# A nanobody against the sensory rhodopsin transducer

The nanobody covers a patch of strands, loops and a short helix on the sensory rhodopsin transducer from Eubacteriales, where hydrophobic side chains lie among charged ones. All structures and outcomes here are computed rather than measured, and real binding may differ.

Target sequence: MLVKKKEVKMTYGSKVWIFPDAELPPEGVNSIPGHESIIITNVSDEDAYIKITLLYTDKEPVSDLEICVKARRVRCLRTNEEKDFGKYTAEFGEQYAIMLESNTPVVAQYGRAEPRTVAFYTTTGYSI

Starting nanobody: QVQLQESGGGLVQAGGSLRLSCAASGRTSSINLMGWFRQAPGKEREFVAAIDLSGDSTYDADSVKGRFAISRDNAKNTVYLQMNSLKPEDTAVYYCAALTGGLVSKNPNFYDYWGQGTQVTVSS

Here is the predicted structure of the unmutated complex.
């Protein structure tokens, strides 16, 4: 049995993150375009492999989506960007939730720019 | 439009190796992920491996982990699948697939582009 070399006895972050109030905001009167961001920071020395589940009010979840955040790196995903979500880009105004499940702890944040008003907010949601 | 062309399939004895290639052509700048699926007769297409073209993150199905390795040559828009320690249960048509998004999925319906497939047959 190989003894796994670990540099750090303390880990930072959580393996599960839930952002229960996701919505790609439709166009509004604000000149700043609306968007949603999921930011995932991996402060560890291991690559983080993160499963993403999208949960809806009235249809089956989209599950088994996966992304890697390399050791000591950050990724930002925008739910309206084809280069991030391809065919899965969120529909404007649709209520959903985002769940992240990582093999190693990460730190995650959800953010929304809401052009129907002049509002921006971020949240760390629920994590464990 | 993106076109994918597989090559490198064939007949090989159990325990042997093959290297599959997938060349992408057309509007390849829109592709962020390429990978491989396989389909044995009477079965659904099964995820094998994928590689993130903006980085070098790779993803492997559990059934092939440690035996198959995916790699790329971005100068030629080519992705490779090195298959080692082949088993008769690896016998299938292997399909190259590509995706404009950066998220990997086991569900073949989420992939935008597909090759024609190349047969791999592993004899005992």
């Amino acid at each position: 049995m190989l003894v796994k070399k670990k540099e750090v006895k303390m880990t930072y972050g959580s393996k599960v993150w839930i952002f229960p109030d996701a919505e790609l905001p439709p166009e509004g009167v604000n000149s700043i375009p609306g968007h949603e961001s999921i930011i995932i920071t991996n402060v560890s020395d291991e690559d983080a492999y993160i499963k993403i589940t999208l949960l809806y009010t009235d249809k089956e979840p989209v599950s088994d989506l996966e992304i890697c955040v390399k050791a000591r790196r950050v990724r930002c995903l925008r739910t309206n960007e084809e280069k991030d979500f391809g065919k899965y880009t969120a529909e404007f105004g649709e209520q959903y939730a985002i769940m992240l499940e990582s093999n190693t702890p990460v730190v995650a944040q959800y953010g929304r720019a809401e052009p129907r008003t002049v509002a921006f907010y971020t949240t760390t949601g629920y994590s464990i | 439009q993106v076109q994918l062309q597989e090559s490198g399939g064939g007949l090989v004895q159990a325990g042997g190796s093959l290297r599959l290639s997938c060349a992408a052509s057309g509007r390849t700048s829109s592709i962020n992920l390429m990978g491989w699926f396989r389909q044995a007769p009477g079965k659904e297409r099964e995820f094998v491996a994928a590689i993130d073209l903006s980085g070098d993150s790779t993803y492997d199905a559990d059934s092939v982990k440690g035996r198959f390795a995916i790699s790329r040559d971005n100068a030629k828009n080519t992705v490779y699948l090195q298959m080692n320690s082949l088993k008769p249960e690896d016998t299938a048509v292997y399909y190259c697939a590509a995706l404009t998004g950066g998220l990997v999925s086991k569900n073949p319906n989420f992939y935008d582009y597909w090759g024609q497939g190349t047969q791999v047959t592993v004899s005992s």

Numbering is sequential along each chain, and residues belong to the binder unless marked as the target's.

In CDR3, L103 rests against target I52, L65, I67 and F85. Its neighbours make backbone hydrogen bonds, G102 with target K83 and D84, and V104 with target E66. In CDR2, D52 forms a salt bridge with target R75, while Y59 lies across the target's strands. Each step modifies the parent sequence, the best design so far.

## Step 1: G55F and T100R

How do G55F and T100R affect the bound state?

Result: It is predicted to be stabilised. In CDR2, G55 has no steady contact, whereas F55 leans on target R75. In CDR3, R100 keeps threonine's contact with target E82 and adds a salt bridge to it. Either could help, and both enter the parent sequence.

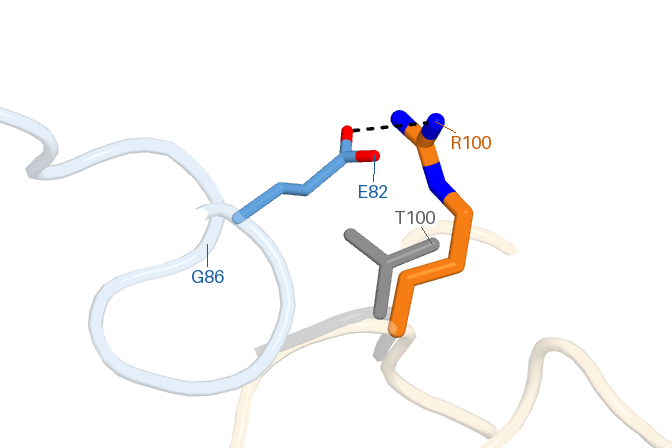
T100R beside target E82 and G86, with the old side chain gray, the new one orange and target residues blue. In every panel, a dashed line is a polar contact in that particular model; the description keeps to bonds found in a majority of the models.

## Step 2: L103Y

Does the L103Y variant hold the target as well as before?

Result: No, its predicted hold is far weaker. Leucine fits against the target's hydrophobic cluster, but the variant cannot be placed reliably. Tyrosine's larger ring and polar hydroxyl probably suit that cluster poorly. L103 stays.

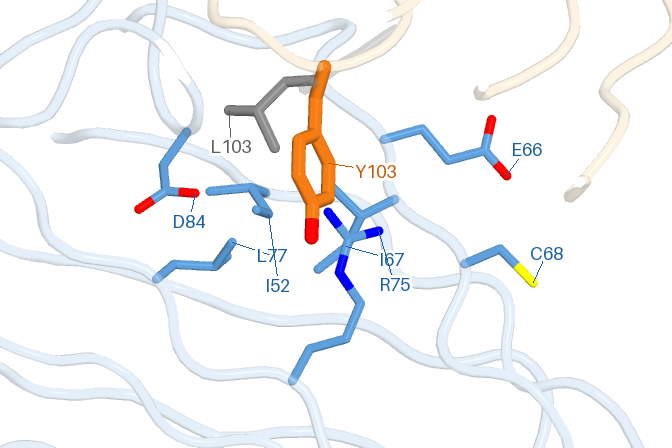
L103Y overlaid on the parent's pose, with target I52, I67, R75 and L77.

## Step 3: Y59H

Can Y59H be regarded as beneficial for engaging the target?

Result: No, it is computed to be inconsequential. Both rings cover target Y49, E66, I67 and C68, while a hydrogen bond shifts from the target's C68 backbone to its E66. V104 also gains contact with target E66. The smaller ring seems sufficient, but the parent sequence keeps Y59.

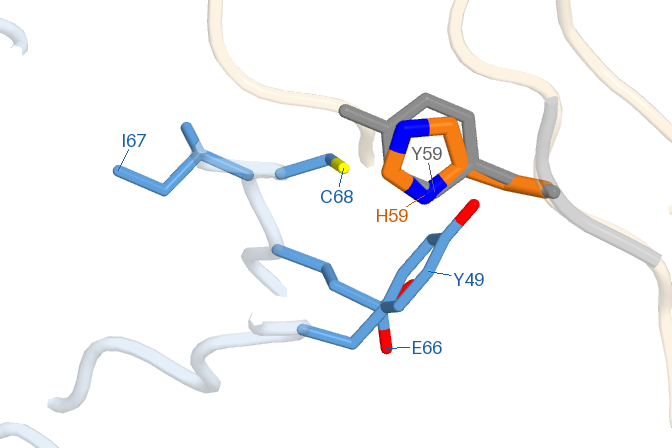
Y59H with target Y49, E66, I67 and C68.

## Step 4: L103M and N109I

What happens to binding when L103M and N109I enter CDR3?

Result: Predicted binding decreases sharply. In the parent, L103 meets the hydrophobic cluster and N109 makes a backbone hydrogen bond to target K87; the variant has no dependable bound arrangement. Flexible methionine may fit less snugly, or branched isoleucine may distort the loop. Neither is kept.

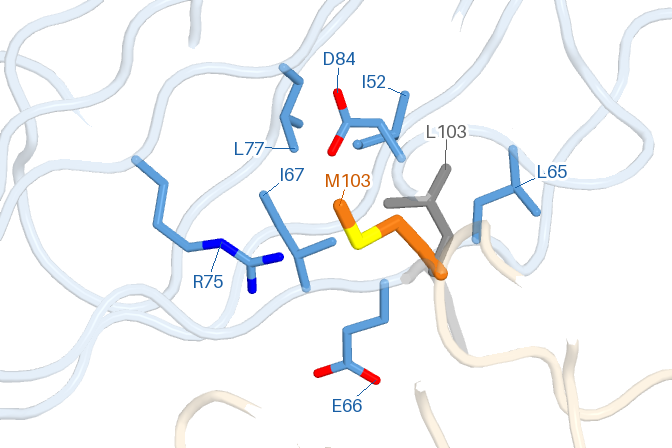
L103M superimposed on the parent's pose, near target I52, L65 and I67.

## Step 5: G102D

Is binding impaired by G102D?

Result: Yes, severely, in the prediction. Glycine's backbone bonds to K83 and D84 in the target's helix, and with aspartate no convincing complex emerges. A side chain may crowd this close approach, and its negative charge may repel target D84. G102 stays.

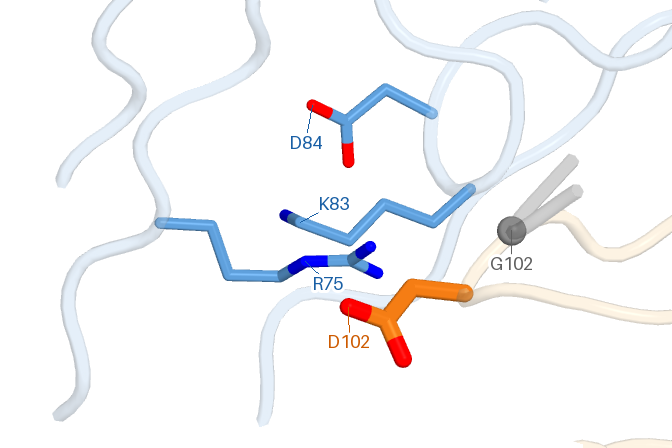
G102D beside target R75, K83 and D84.

## Step 6: G101S and F110L

Do G101S and F110L make a better or a worse binder?

Result: A far worse predicted binder, whose placement is uncertain. In the parent's CDR3, G101 only grazes target E82, K83, D84 and G86, while F110 rests on target K87 and Y88. Lost glycine flexibility or altered packing could be responsible. Both substitutions are dropped.

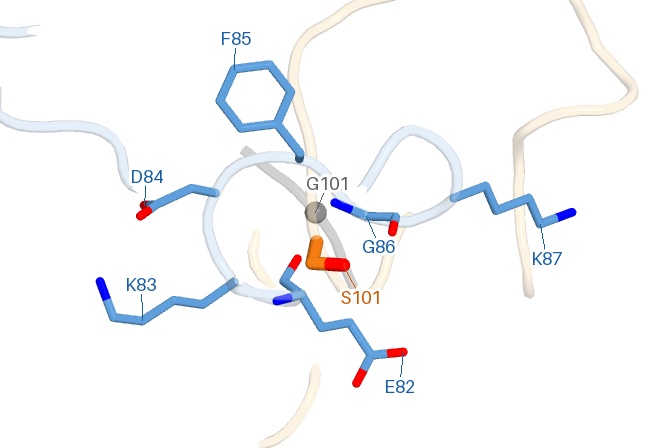
G101S overlaid on the parent's pose, alongside target E82 through K87.

## Step 7: Y59Q and G102N

How would you characterise the impact of Y59Q and G102N on the bound state?

Result: The modelled state is greatly destabilised, leaving no trustworthy contacts. Glutamine removes the ring covering the target's strands, and asparagine adds bulk where glycine bonds to the target's helix. Crowding at 102 would agree with step 5, although this pair does not isolate it. The parent sequence stands.

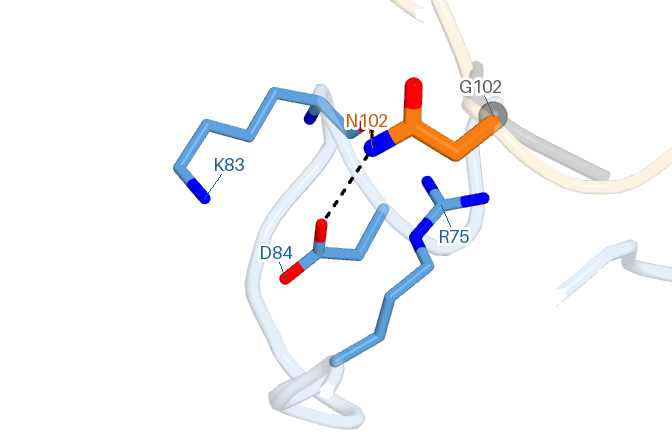
G102N near target R75, K83 and D84.

## Step 8: R100T

Does the R100T variant hold on as well as its parent?

Result: Yes, it is expected to hold about as well. Threonine replaces arginine's packing and salt bridge with a hydrogen bond to the same target residue, E82. Since this variant differs from the start only by G55F, phenylalanine probably supplies most of the gain in step 1. The parent sequence retains R100.

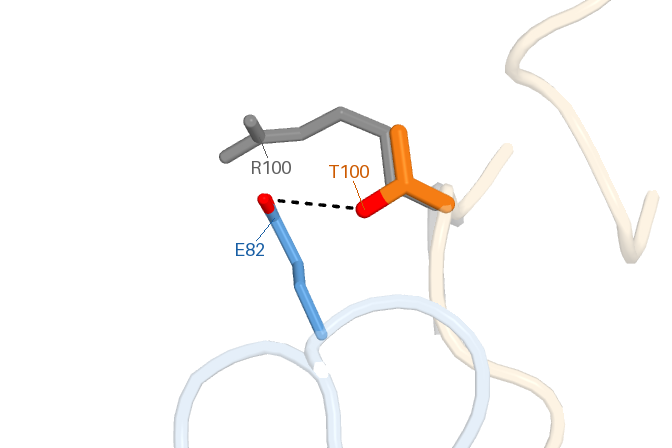
R100T next to target E82.

## Step 9: L103S

Is L103S beneficial for engagement of the target?

Result: No, it is predicted to be highly detrimental, and no clear binding mode remains. Small, polar serine probably cannot replace leucine's contacts with target I52, L65, I67 and F85. Together with step 2, this suggests that both size and hydrophobicity matter. Leucine stays.

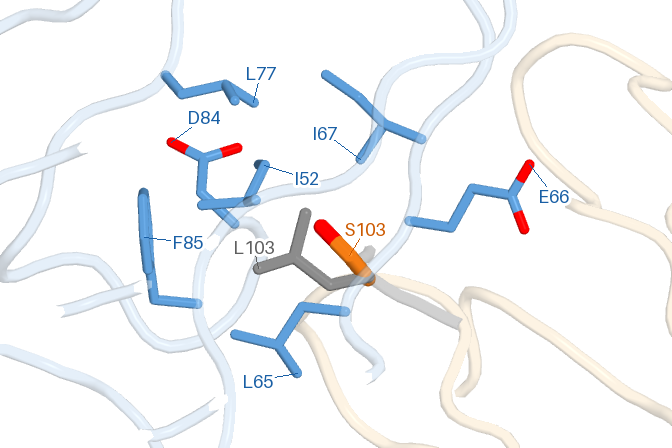
L103S placed on the parent's pose, among target I52, L65, I67 and F85.

## Step 10: D52E and L103M

What happens to binding with D52E and L103M?

Result: Computed binding falls steeply. E52 preserves the salt bridge to target R75. M103 still meets target I52, I67 and F85 but loses target L65, and F110 loses target K87. Methionine is a suspect here and in step 4, but it is never tested alone, and glutamate's extra length may also matter. Neither is adopted.

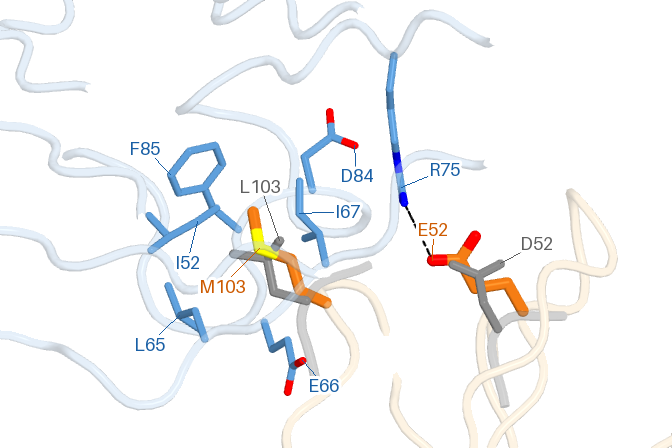
L103M and D52E with target I52, L65, I67, R75 and F85.

## Step 11: Y59H and S105F

Do Y59H and S105F impair binding?

Result: Yes, predicted binding is badly impaired, with no credible placement. Because histidine alone preserves the packing at 59, S105F is the likelier cause. This CDR3 serine only brushes target D64, L65 and Y88, and there may be no room for a phenyl ring. The parent sequence is unchanged.

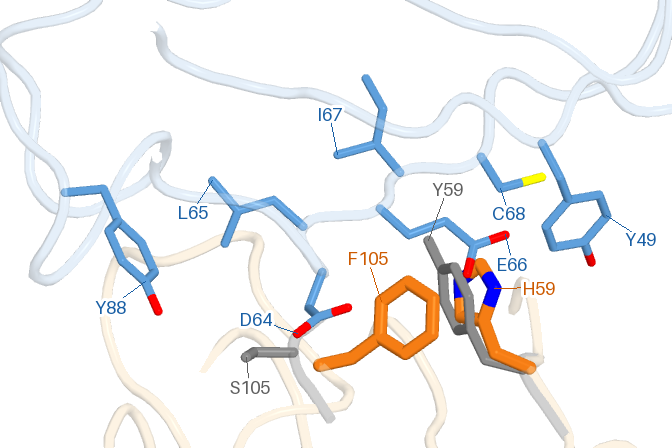
Y59H and S105F overlaid on the parent's pose, with target Y49, D64 through C68, and Y88.

## Step 12: G101L and F110L

Is the binder better or worse with G101L and F110L?

Result: Far worse, by prediction. Leucines replace the glycine skimming the target's helix and the ring touching target K87 and Y88, and their own contacts cannot be established. As in step 6, a glycine substitution accompanies F110L, so their effects remain entangled. Both are discarded.

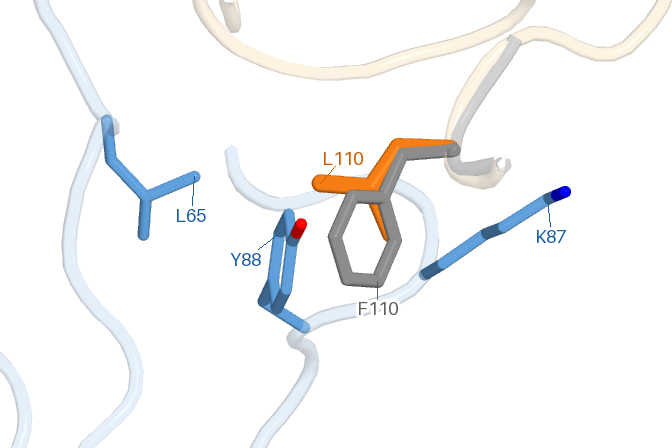
F110L superimposed on the parent's pose, beside target L65, K87 and Y88.

## Step 13: S57K and V104R

What do S57K and V104R do to the bound state?

Result: They are expected to destabilise it greatly. In the parent, CDR2's S57 touches target C68 and V104 pairs backbone to backbone with target E66; the variant's position is unresolved. Long, charged side chains may disturb this close fit along the target's strand. Neither is carried forward.

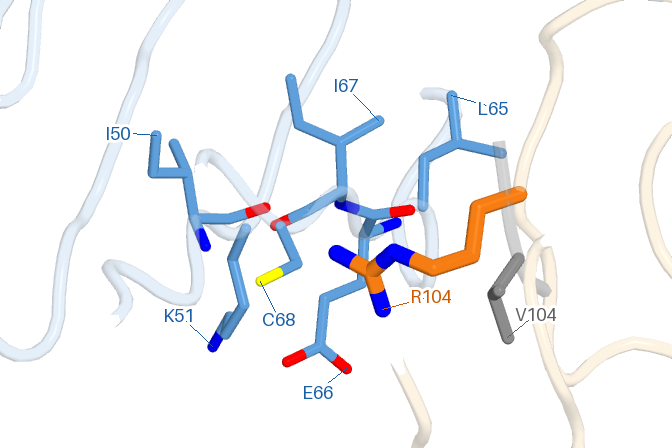
V104R placed on the parent's pose, near target K51, L65, E66 and I67.

## Step 14: Y111D

Does the Y111D variant hold the target as well as before?

Result: No, its modelled hold is far poorer, with no reliable complex. Y111 in CDR3 scarcely reaches target K87, so direct contacts do not explain the loss. The ring may instead support the loop's shape. Y111 stays.

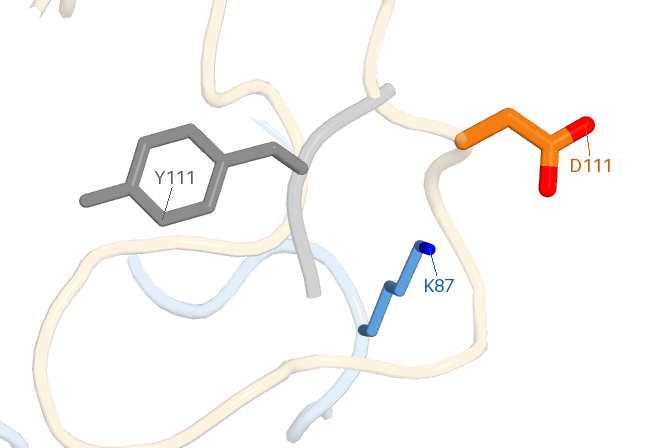
Y111D overlaid on the parent's pose, beside target K87.

## Step 15: Y59N

Can Y59N be considered beneficial for engagement?

Result: No, it is predicted to be detrimental. Asparagine touches target Y49 and hydrogen-bonds to target E66, but loses tyrosine's packing against target E66, I67 and C68 and its bond to the last. Contacts gained elsewhere (N32 with target K83, S57 with target K70, V104 with target E66) apparently do not compensate. The contrast with histidine suggests that a ring matters. Y59 stays.

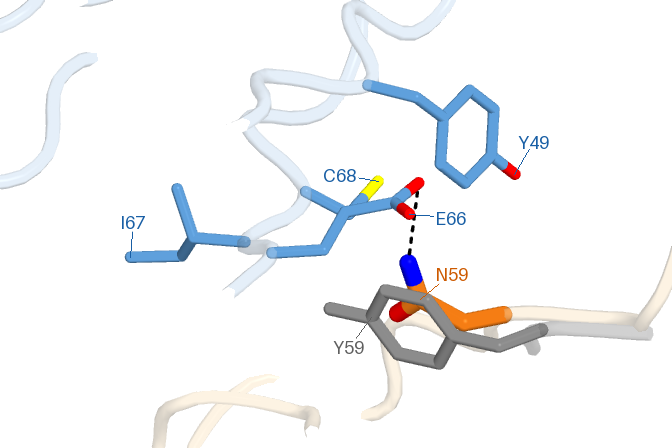
Y59N with target Y49, E66, I67 and C68.

## Step 16: F110K

What happens to binding when F110K is introduced?

Result: Predicted binding increases. Phenylalanine rests on target K87 and Y88, whereas lysine lies against target L65 and Y88, plausibly through its hydrocarbon stem. CDR1's N32 gains contact with target K83, and S105 gains a hydrogen bond to the backbone of target D64. Lysine forms no salt bridge, so the benefit may come from the loop settling differently. K110 joins the parent sequence.

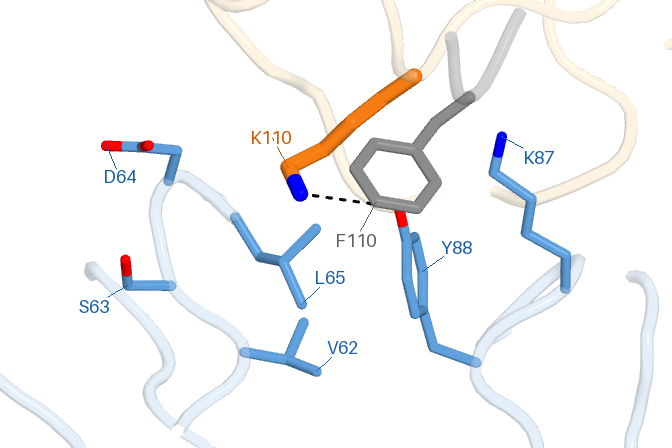
F110K with target V62, S63, D64, L65, K87 and Y88.

## The final design

The best design carries G55F, T100R and F110K. It is predicted to bind far better than the start, with moderate confidence in its interface.

Final sequence: QVQLQESGGGLVQAGGSLRLSCAASGRTSSINLMGWFRQAPGKEREFVAAIDLSFDSTYDADSVKGRFAISRDNAKNTVYLQMNSLKPEDTAVYYCAALRGGLVSKNPNKYDYWGQGTQVTVSS

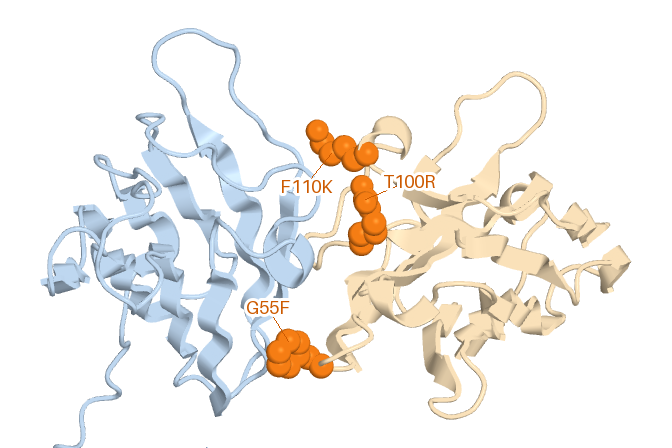
The final complex, with the target pale blue, the binder pale orange and side chains that differ from the start as orange spheres.

## What this target wants from a binder

The predictions favor a CDR3 with leucine at 103 against target I52, L65, I67 and F85, flanked by backbone hydrogen bonds from G102 and V104. Position 100 accepts arginine or threonine opposite target E82. At 110, lysine is preferred to phenylalanine, with a small serine at 105 bonding to the target's backbone.

In CDR2, they favor aspartate at 52 and phenylalanine at 55, both meeting target R75, and a tyrosine or histidine ring at 59 across the target's strands.

They argue against tyrosine or serine at 103, aspartate at 102 or 111, asparagine at 59 and probably phenylalanine at 105. Substitutions at D52, S57, G101, V104 and N109, along with Y59Q, G102N, L103M and F110L, appear only in unfavorable pairs, so they call for caution although their individual effects are unknown.